Mutating a minibinder against a rhodanese domain-containing protein

The target, a rhodanese domain-containing protein from the Terrabacteria group: MTRTVLFVCEHGAFRSRIAAAYFNAAAPKGWRALSAGRDPQAEVSARLEPLLTGTPAAEHLESDPPRGVAAVLSDRVIAIDCMLDGADLWVTEAQADQALRDEIAERTGELLRELGARHIRTPGPTSMPCL

The starting design, a 94-residue minibinder: NELKKYFKTLQKYLDELFRLLKKIRKADPKDRKKYKKEFLQTYKEFRKQWKAFKAYKDGNASKRTLREIYKFVKKDIKRIKKKFSELQKKFGND

Here is the predicted structure of the unmutated complex.
């Protein structure tokens, strides 16, 4: 009964893993996140673990290598700085890694509040305007 | 009329997306992130117009011209996605 948010970036090695880690650190009951690459590379970015050290997200980093989008059945798909059909698109503004991490964390927090609000306030038939 | 408005709007965005792809390719590394961001923001706005056009086309299923516009635009979307992916491989996801 657990629903999945799939975060997707170009290679599945950095941006999407940051988002998934922050999501899972605060995920409401019944939700989890996974990461994927549109064109997955072999290994996660070496920059990832040091960047998240000392944050709540550090304990929620995925251990698996980057995976393709087709490897995950999901209920919601979010693309971060990449082009993917059927996904909501996040375009990041930050240039530096720490600012980028913080921007992704903020947007993930907004998503978490949206998902929590749907369960409590209005489960109505909202069209999917981002699709 | 609405058909002309939709097609003109879609063409405007497609032209801008192709223009930005050229800018990304020719840009110095310092400016490339800026042009990639512009491209993705423009694509995000294009998707809103594309969704509106698809809804209009579906509500007017008998009009062959709308189906032809759909096929034409979808082909350009595929080209744009391919070109952006090639640039991402060439210049990285920085």

The target site consists mostly of loops. One stretch, from Asp81 to Gln95, offers exposed backbone, several acidic side chains and the hydrophobic Met83, Leu89 and Val91. Nearby lie the target's charged Glu10, Arg15, Arg38 and Asp39. The binder meets this surface with its second and third helices. Every structure and outcome here is a computer prediction, and none has been measured in a laboratory.

K89E, made on the starting design, is predicted to be harmless. The binder's Lys89, on the third helix, forms a salt bridge with the target's Asp39, and glutamate puts a like charge there instead. Since the reversal makes little difference, this bridge probably contributes little. The starting design remains the running best.

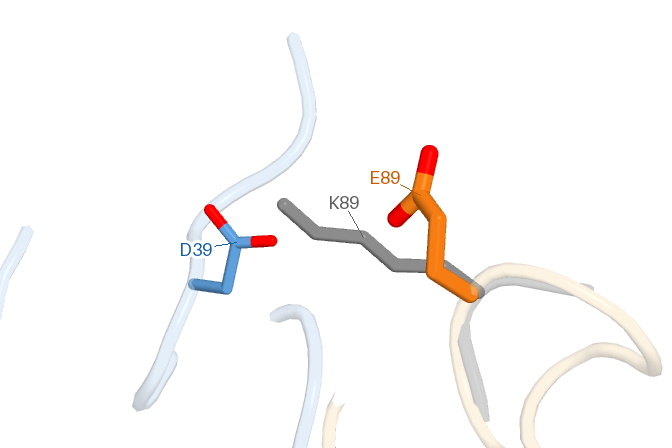
K89E beside the target's Asp39, with the old side chain in gray, the new one in orange and target residues in blue. Dashes in these pictures mark polar contacts in a single prediction; some don't hold up in repeat predictions, and the text doesn't count them.

R47F is a far poorer predicted binder and is dropped. From the second helix, the binder's Arg47 donates a hydrogen bond to the backbone of the target's Ala87. Phenylalanine has no side-chain donor and finds no lasting contact of its own, which probably explains the loss.

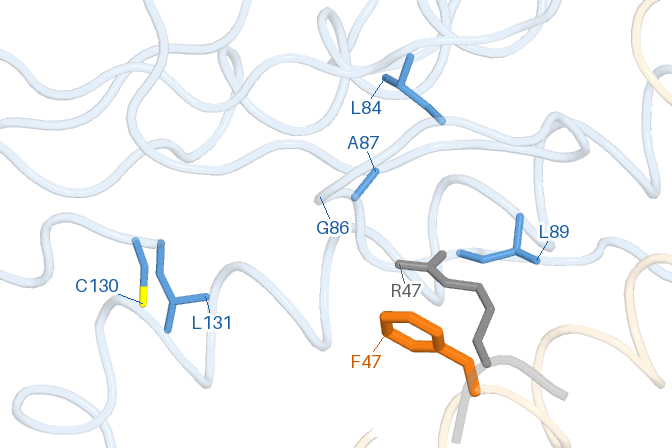
R47F with the target's Leu84, Gly86, Ala87 and Leu89.

K33R+I77L is computed to be favorable and becomes the running best. The binder's Lys33, on the second helix, only grazes the target's Gln95. Arginine lies against that residue and hydrogen-bonds to the backbone of Ala94 beside it, despite nearing the target's positive Arg15. Position 77, on the third helix, has no consistent target contact with either side chain. Elsewhere, the binder's Lys44 and Asn93 settle against the target's Leu89 and Glu10, respectively. Arginine's broad tip offers a plausible explanation, but neither mutation is tested alone.

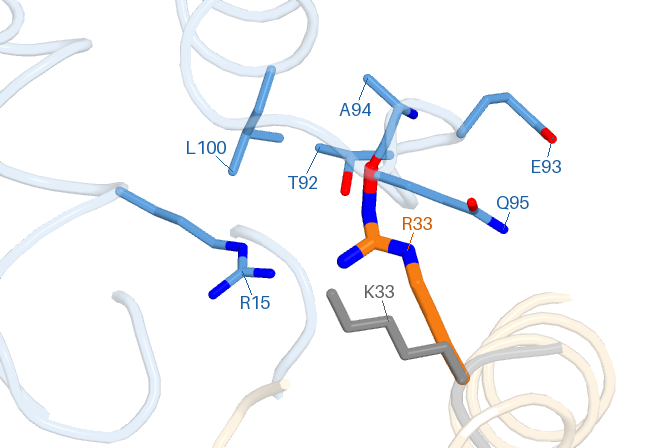
K33R with the target's Arg15, Ala94 and Gln95.

R47M scores below the running best and is set aside. Methionine is long and flexible like the binder's Arg47, yet it loses the hydrogen bond to the backbone of the target's Ala87 and makes no stable contact. Taken with the phenylalanine result, this suggests that the position needs arginine's polar end.

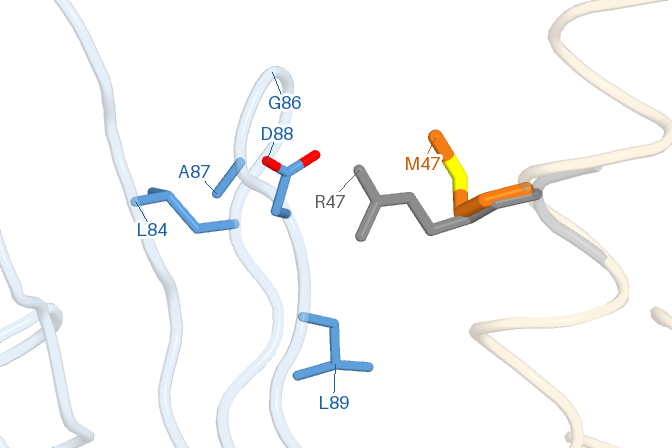
R47M with the target's Gly86, Ala87, Asp88 and Leu89.

L40F is expected to hurt and is not kept. The binder's Leu40, on the second helix, nestles against the target's Asp81, Cys82 and Val91. Phenylalanine touches these and Met83 too, but the binder's Gln41 loses the target's Val91, and its Lys44 loses a hydrogen bond to the backbone of the target's Leu89. The larger side chain may gain its contact by displacing its neighbors.

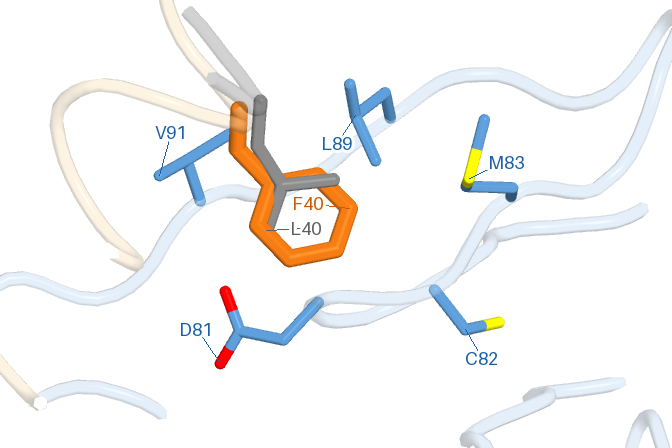
L40F with the target's Asp81, Cys82, Met83 and Val91.

K37S+Y43F scores level with the running best, which stays as it is. On the second helix, the binder's Lys37 loses its packing and salt bridge with the target's Glu93, while serine hydrogen-bonds to the backbone of the adjacent Thr92. Phe43 rests on the target's Met83 and Leu89 just as tyrosine does, although the binder's Lys44 stops leaning on Leu89. The ring at position 43 seems to matter more than its hydroxyl.

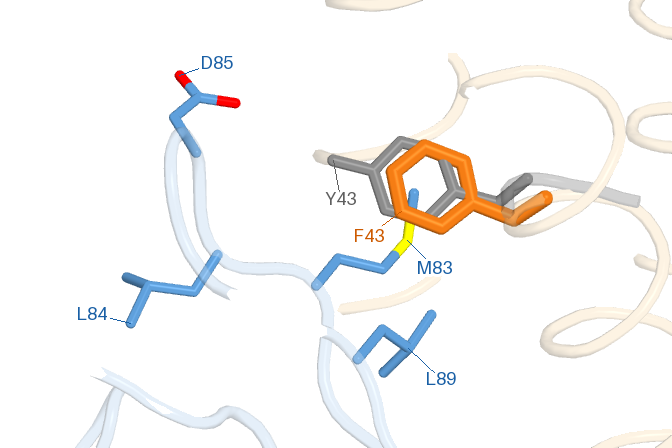
Y43F with the target's Met83, Leu84, Asp85 and Leu89.

F53L+R79K is computed to be neutral and is not carried forward. Neither binder position, on the second and third helices respectively, holds a target contact before or after. The binder's Arg33 loses its hydrogen bond to the backbone of the target's Ala94, suggesting that this bond is dispensable.

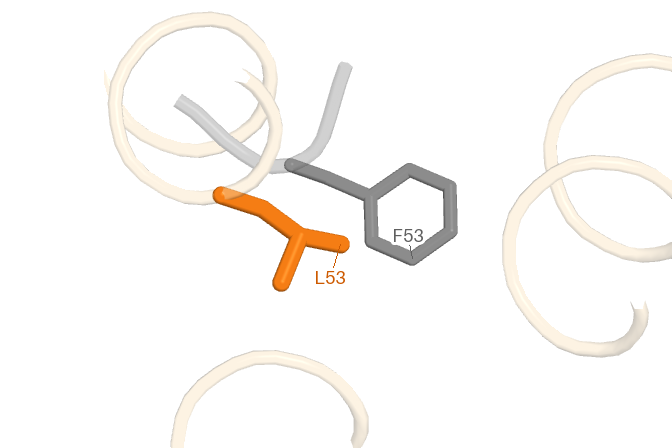
F53L, with no target residue near enough to be drawn.

F84P is predicted to be very harmful and is discarded. The binder's Phe84 presses on the target's Met83 from the third helix. The mutant cannot be placed reliably on the target, so its contacts are unknown. Proline removes the aromatic ring and cannot donate a helical backbone hydrogen bond, and either loss could be responsible.

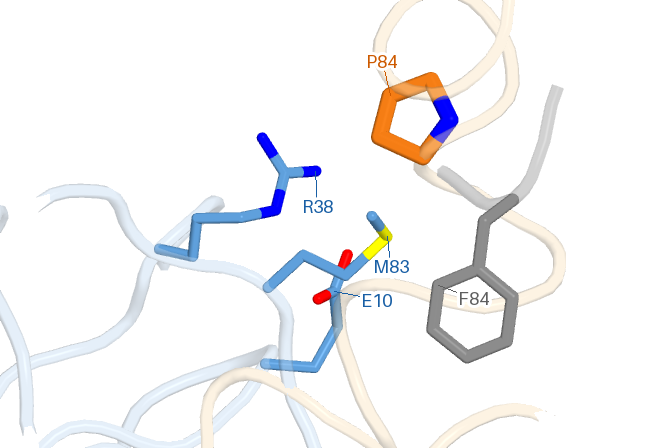
F84P laid onto the earlier design's pose, with the target's Glu10, Arg38 and Met83.

Q88M is a better predicted binder and becomes the running best. On the binder's third helix, glutamine and methionine both lie against the target's Glu10. Elsewhere, the binder's Lys36 nears the target's like-charged Arg15, and its Arg33 loses the bond to the target's Ala94. The gain belongs to this single mutation, but the contacts do not explain it. Methionine may better suit the nonpolar stem of the glutamate.

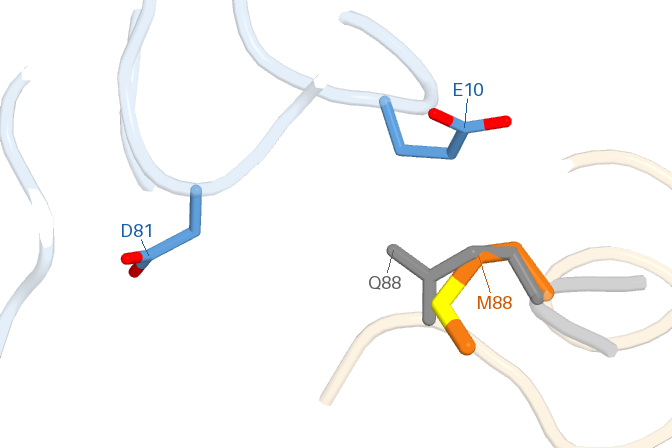
Q88M with the target's Glu10 and Asp81.

K37Y+K81E+F84Y scores above the running best and replaces it. The binder's Tyr37 gives up lysine's salt bridge to the target's Glu93 and spreads across Val91, Thr92 and Glu93. The binder's Glu81, on the third helix, loses a salt bridge to the target's Asp85 but still touches Met83. Tyr84 keeps the binder's ring on that methionine and adds a hydrogen bond to the backbone of the target's Asp81.

The binder's Ser85 also gains a hydrogen bond to the target's Glu10, while its Gln41 and Lys44 lose theirs to the target's Glu93 and Leu89, and its Leu40 leaves the target's Cys82. Broader packing and new hydrogen bonds appear to outweigh the losses, though no one mutation can take the credit.

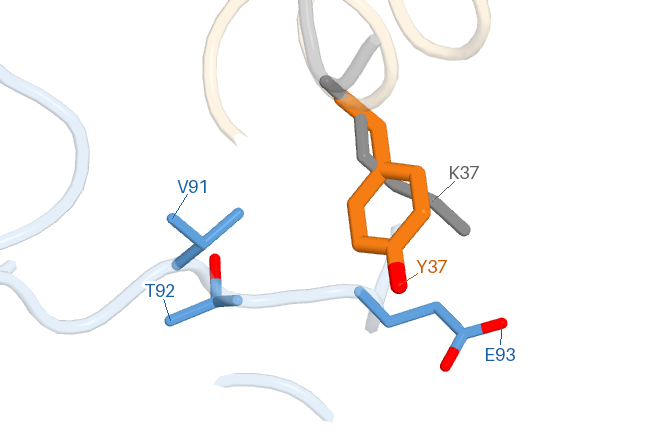
K37Y with the target's Val91, Thr92 and Glu93.

N93P is predicted to be harmless, leaving the running best unchanged. The binder's Asn93, in the loop at the end of the chain, uses its backbone to hydrogen-bond with the target's Arg15. Proline loses that bond and merely brushes the target's His11 and Gln41. The tail probably contributes little, and here proline has no helix to disrupt.

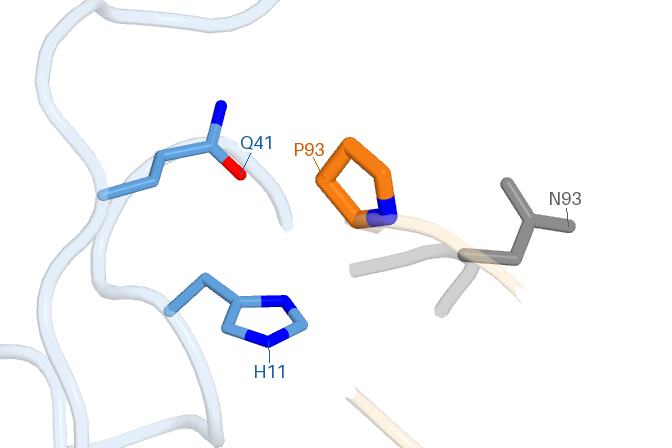
N93P with the old binder laid onto the new pose, beside the target's His11 and Gln41.

Y37M+S85K+N93Y is computed to be strongly unfavorable and is rejected. The binder's Met37 touches the target's Asp81 in place of the Val91 to Glu93 stretch. On the third helix, Ser85 hydrogen-bonds to the target's Glu10 and Arg38, whereas lysine loses those bonds and sets a positive charge against the arginine. The binder's Tyr93 trades the bond to the target's Arg15 for a faint touch on His11, and its Arg33 loses a bond to the backbone of the target's Gln95. Repulsion at position 85 is a plausible cause, but the effects cannot be separated.

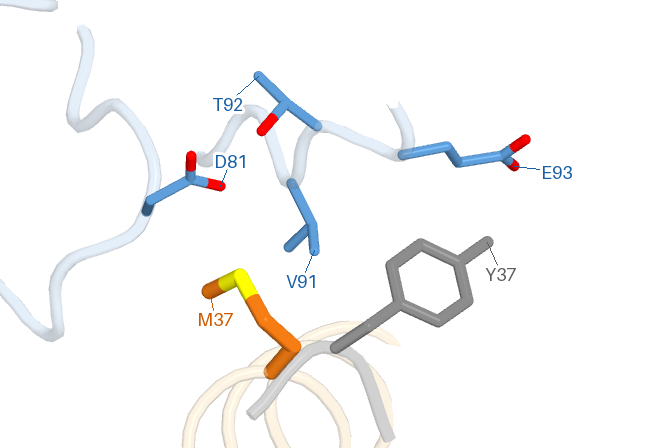
Y37M with the target's Asp81, Val91, Thr92 and Glu93.

S85Y+K89D scores far below the running best and is dropped. The binder's Tyr85 replaces serine's hydrogen bonds with packing against the target's Glu10, Arg38 and Met83 and a bond to the Met83 backbone. Meanwhile, the binder's Tyr84 loses its bond to the target's Asp81, and its Met88 leaves Glu10. Aspartate at position 89 turns the salt bridge with the target's Asp39 into a like-charge pair. Because a similar reversal is harmless in the starting design, bulk at position 85 is the likelier cause.

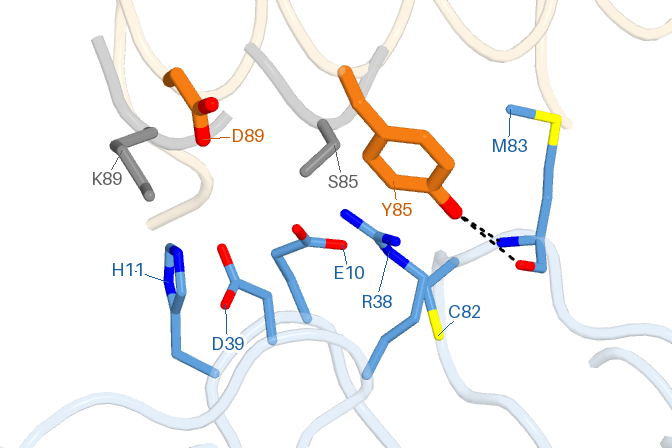
S85Y+K89D with the target's Glu10, Arg38, Asp39 and Met83.

S85P+K89R is expected to hurt badly and is not kept. The running best uses these positions to reach the target's Glu10, Arg38 and Asp39, but the mutant has no dependable docked arrangement. Arginine preserves the positive charge, so suspicion falls on proline, which removes serine's hydroxyl and may distort the third helix.

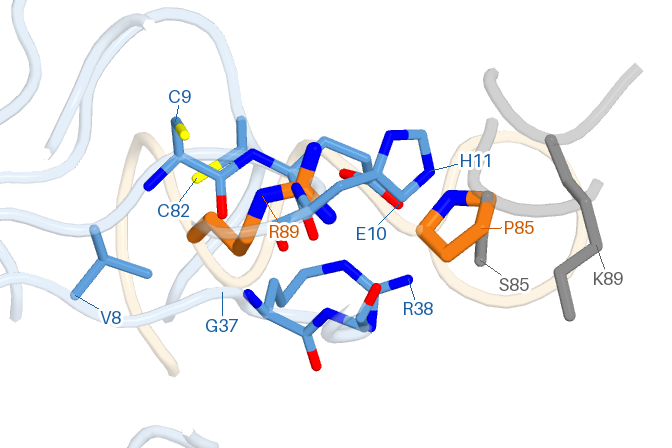
S85P+K89R laid onto the earlier design's pose, with the target's Glu10, Arg38 and Asp39.

F39Q+R47I+M88L is a much poorer predicted binder and is discarded. In the running best, Phe39 on the second helix meets the target's Met83, Arg47 engages the target's Ala87 and Leu89, and Met88 lies on the target's Glu10. The mutant's placement is too uncertain to show what survives. Losing Arg47 fits the earlier setbacks there, although polar glutamine beside Met83 or branched leucine at position 88 could add to the damage.

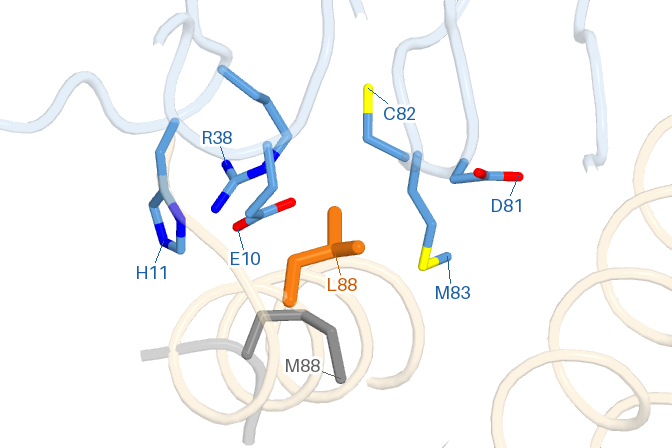
M88L laid onto the earlier design's pose, with the target's Glu10, Asp81 and Met83.

Y37F+Y43R+K44Y is predicted to be very harmful, so the running best stands. The binder's Tyr37 covers the target's Val91 to Glu93, its Tyr43 covers Met83 and Leu89, and its Lys44 touches Leu89 near the target's Arg107. No trustworthy complex emerges for the mutant. Putting charged arginine on a hydrophobic patch may be the main problem, but the other mutations cannot be cleared.

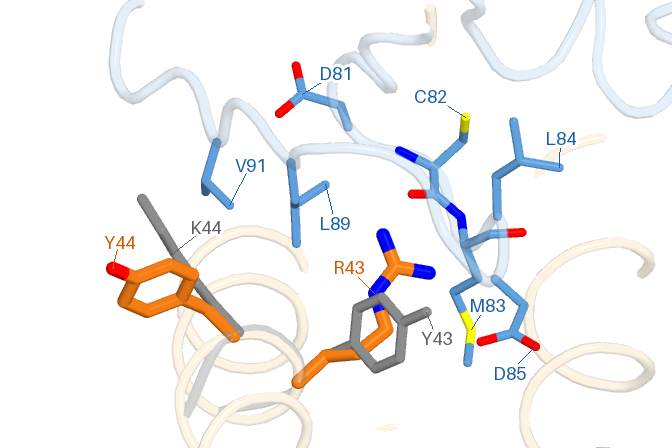
Y43R+K44Y laid onto the earlier design's pose, with the target's Met83, Leu89 and Val91.

Y43I+D94L is computed to be unfavorable and is set aside. The binder's Ile43 still reaches the target's Met83 and Leu89. At the binder's tip, Asp94 only skims the target's Phe14 and Arg15, while Leu94 bonds to that arginine through its backbone. However, the binder's Arg33, Ser85 and Asn93 lose hydrogen bonds to the target's Gln95, Glu10 and Arg15, respectively. Such scattered losses suggest a shift in how the binder sits, which either mutation might cause.

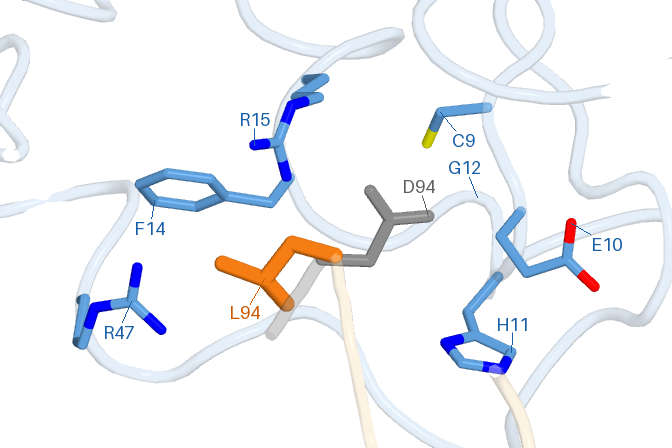
D94L with the target's His11, Phe14 and Arg15.

L40M+E81F+N93W scores below the running best and is not carried forward. The binder's Met40 adds the target's Cys82 and Leu89 to leucine's contacts, and its Phe81 touches the target's Arg38 as well as Met83. With tryptophan at position 93, the tail's backbone bond moves from the target's Arg15 to His11. These contacts do not explain the decline, but as with L40F, touching more of the target is no guarantee of a better fit.

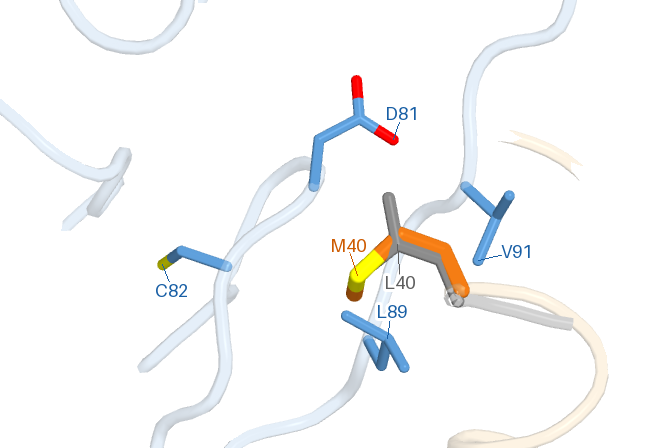
L40M with the target's Asp81, Cys82, Leu89 and Val91.

The best design overall carries K33R+K37Y+I77L+K81E+F84Y+Q88M. It is a far better predicted binder than the start, and its interface is modelled with confidence.

Its sequence: NELKKYFKTLQKYLDELFRLLKKIRKADPKDRRKYKYEFLQTYKEFRKQWKAFKAYKDGNASKRTLREIYKFVKKDLKRIEKKYSELMKKFGND

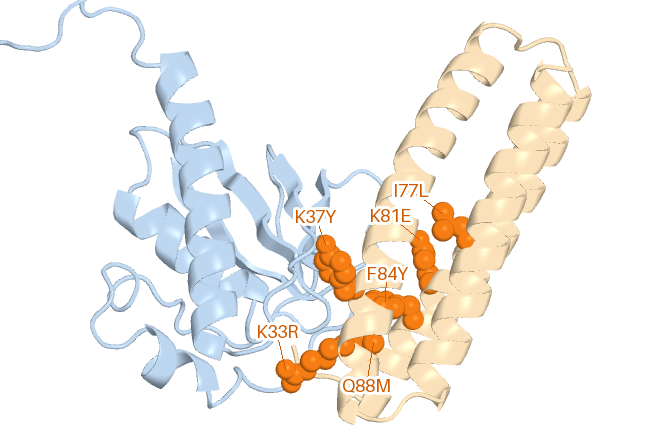
The whole final complex, with the target in pale blue, the binder in pale orange and side chains that differ from the start as orange spheres.

Against this target, the predictions favor a binder that surrounds the target's Met83 with aromatic rings at positions 39, 43 and 84, and keeps leucine at 40 against the target's Val91. They favor side chains that hydrogen-bond to the target's backbone, most clearly the binder's Arg47, along with a small serine at 85 between the target's Glu10 and Arg38 and methionine at 88 against that glutamate. Arginine at 33 and tyrosines at 37 and 84 also appear suitable, although each arrives with other mutations.

The binder's salt bridges from positions 37, 81 and 89 seem negotiable, as does the tail's bond to the target's Arg15. The predictions argue against proline in the third helix, hydrophobic replacements at 47 and a ring at 40. Less directly, they also discourage bulk or positive charge at 85 and polar or charged replacements for the rings at 39 and 43.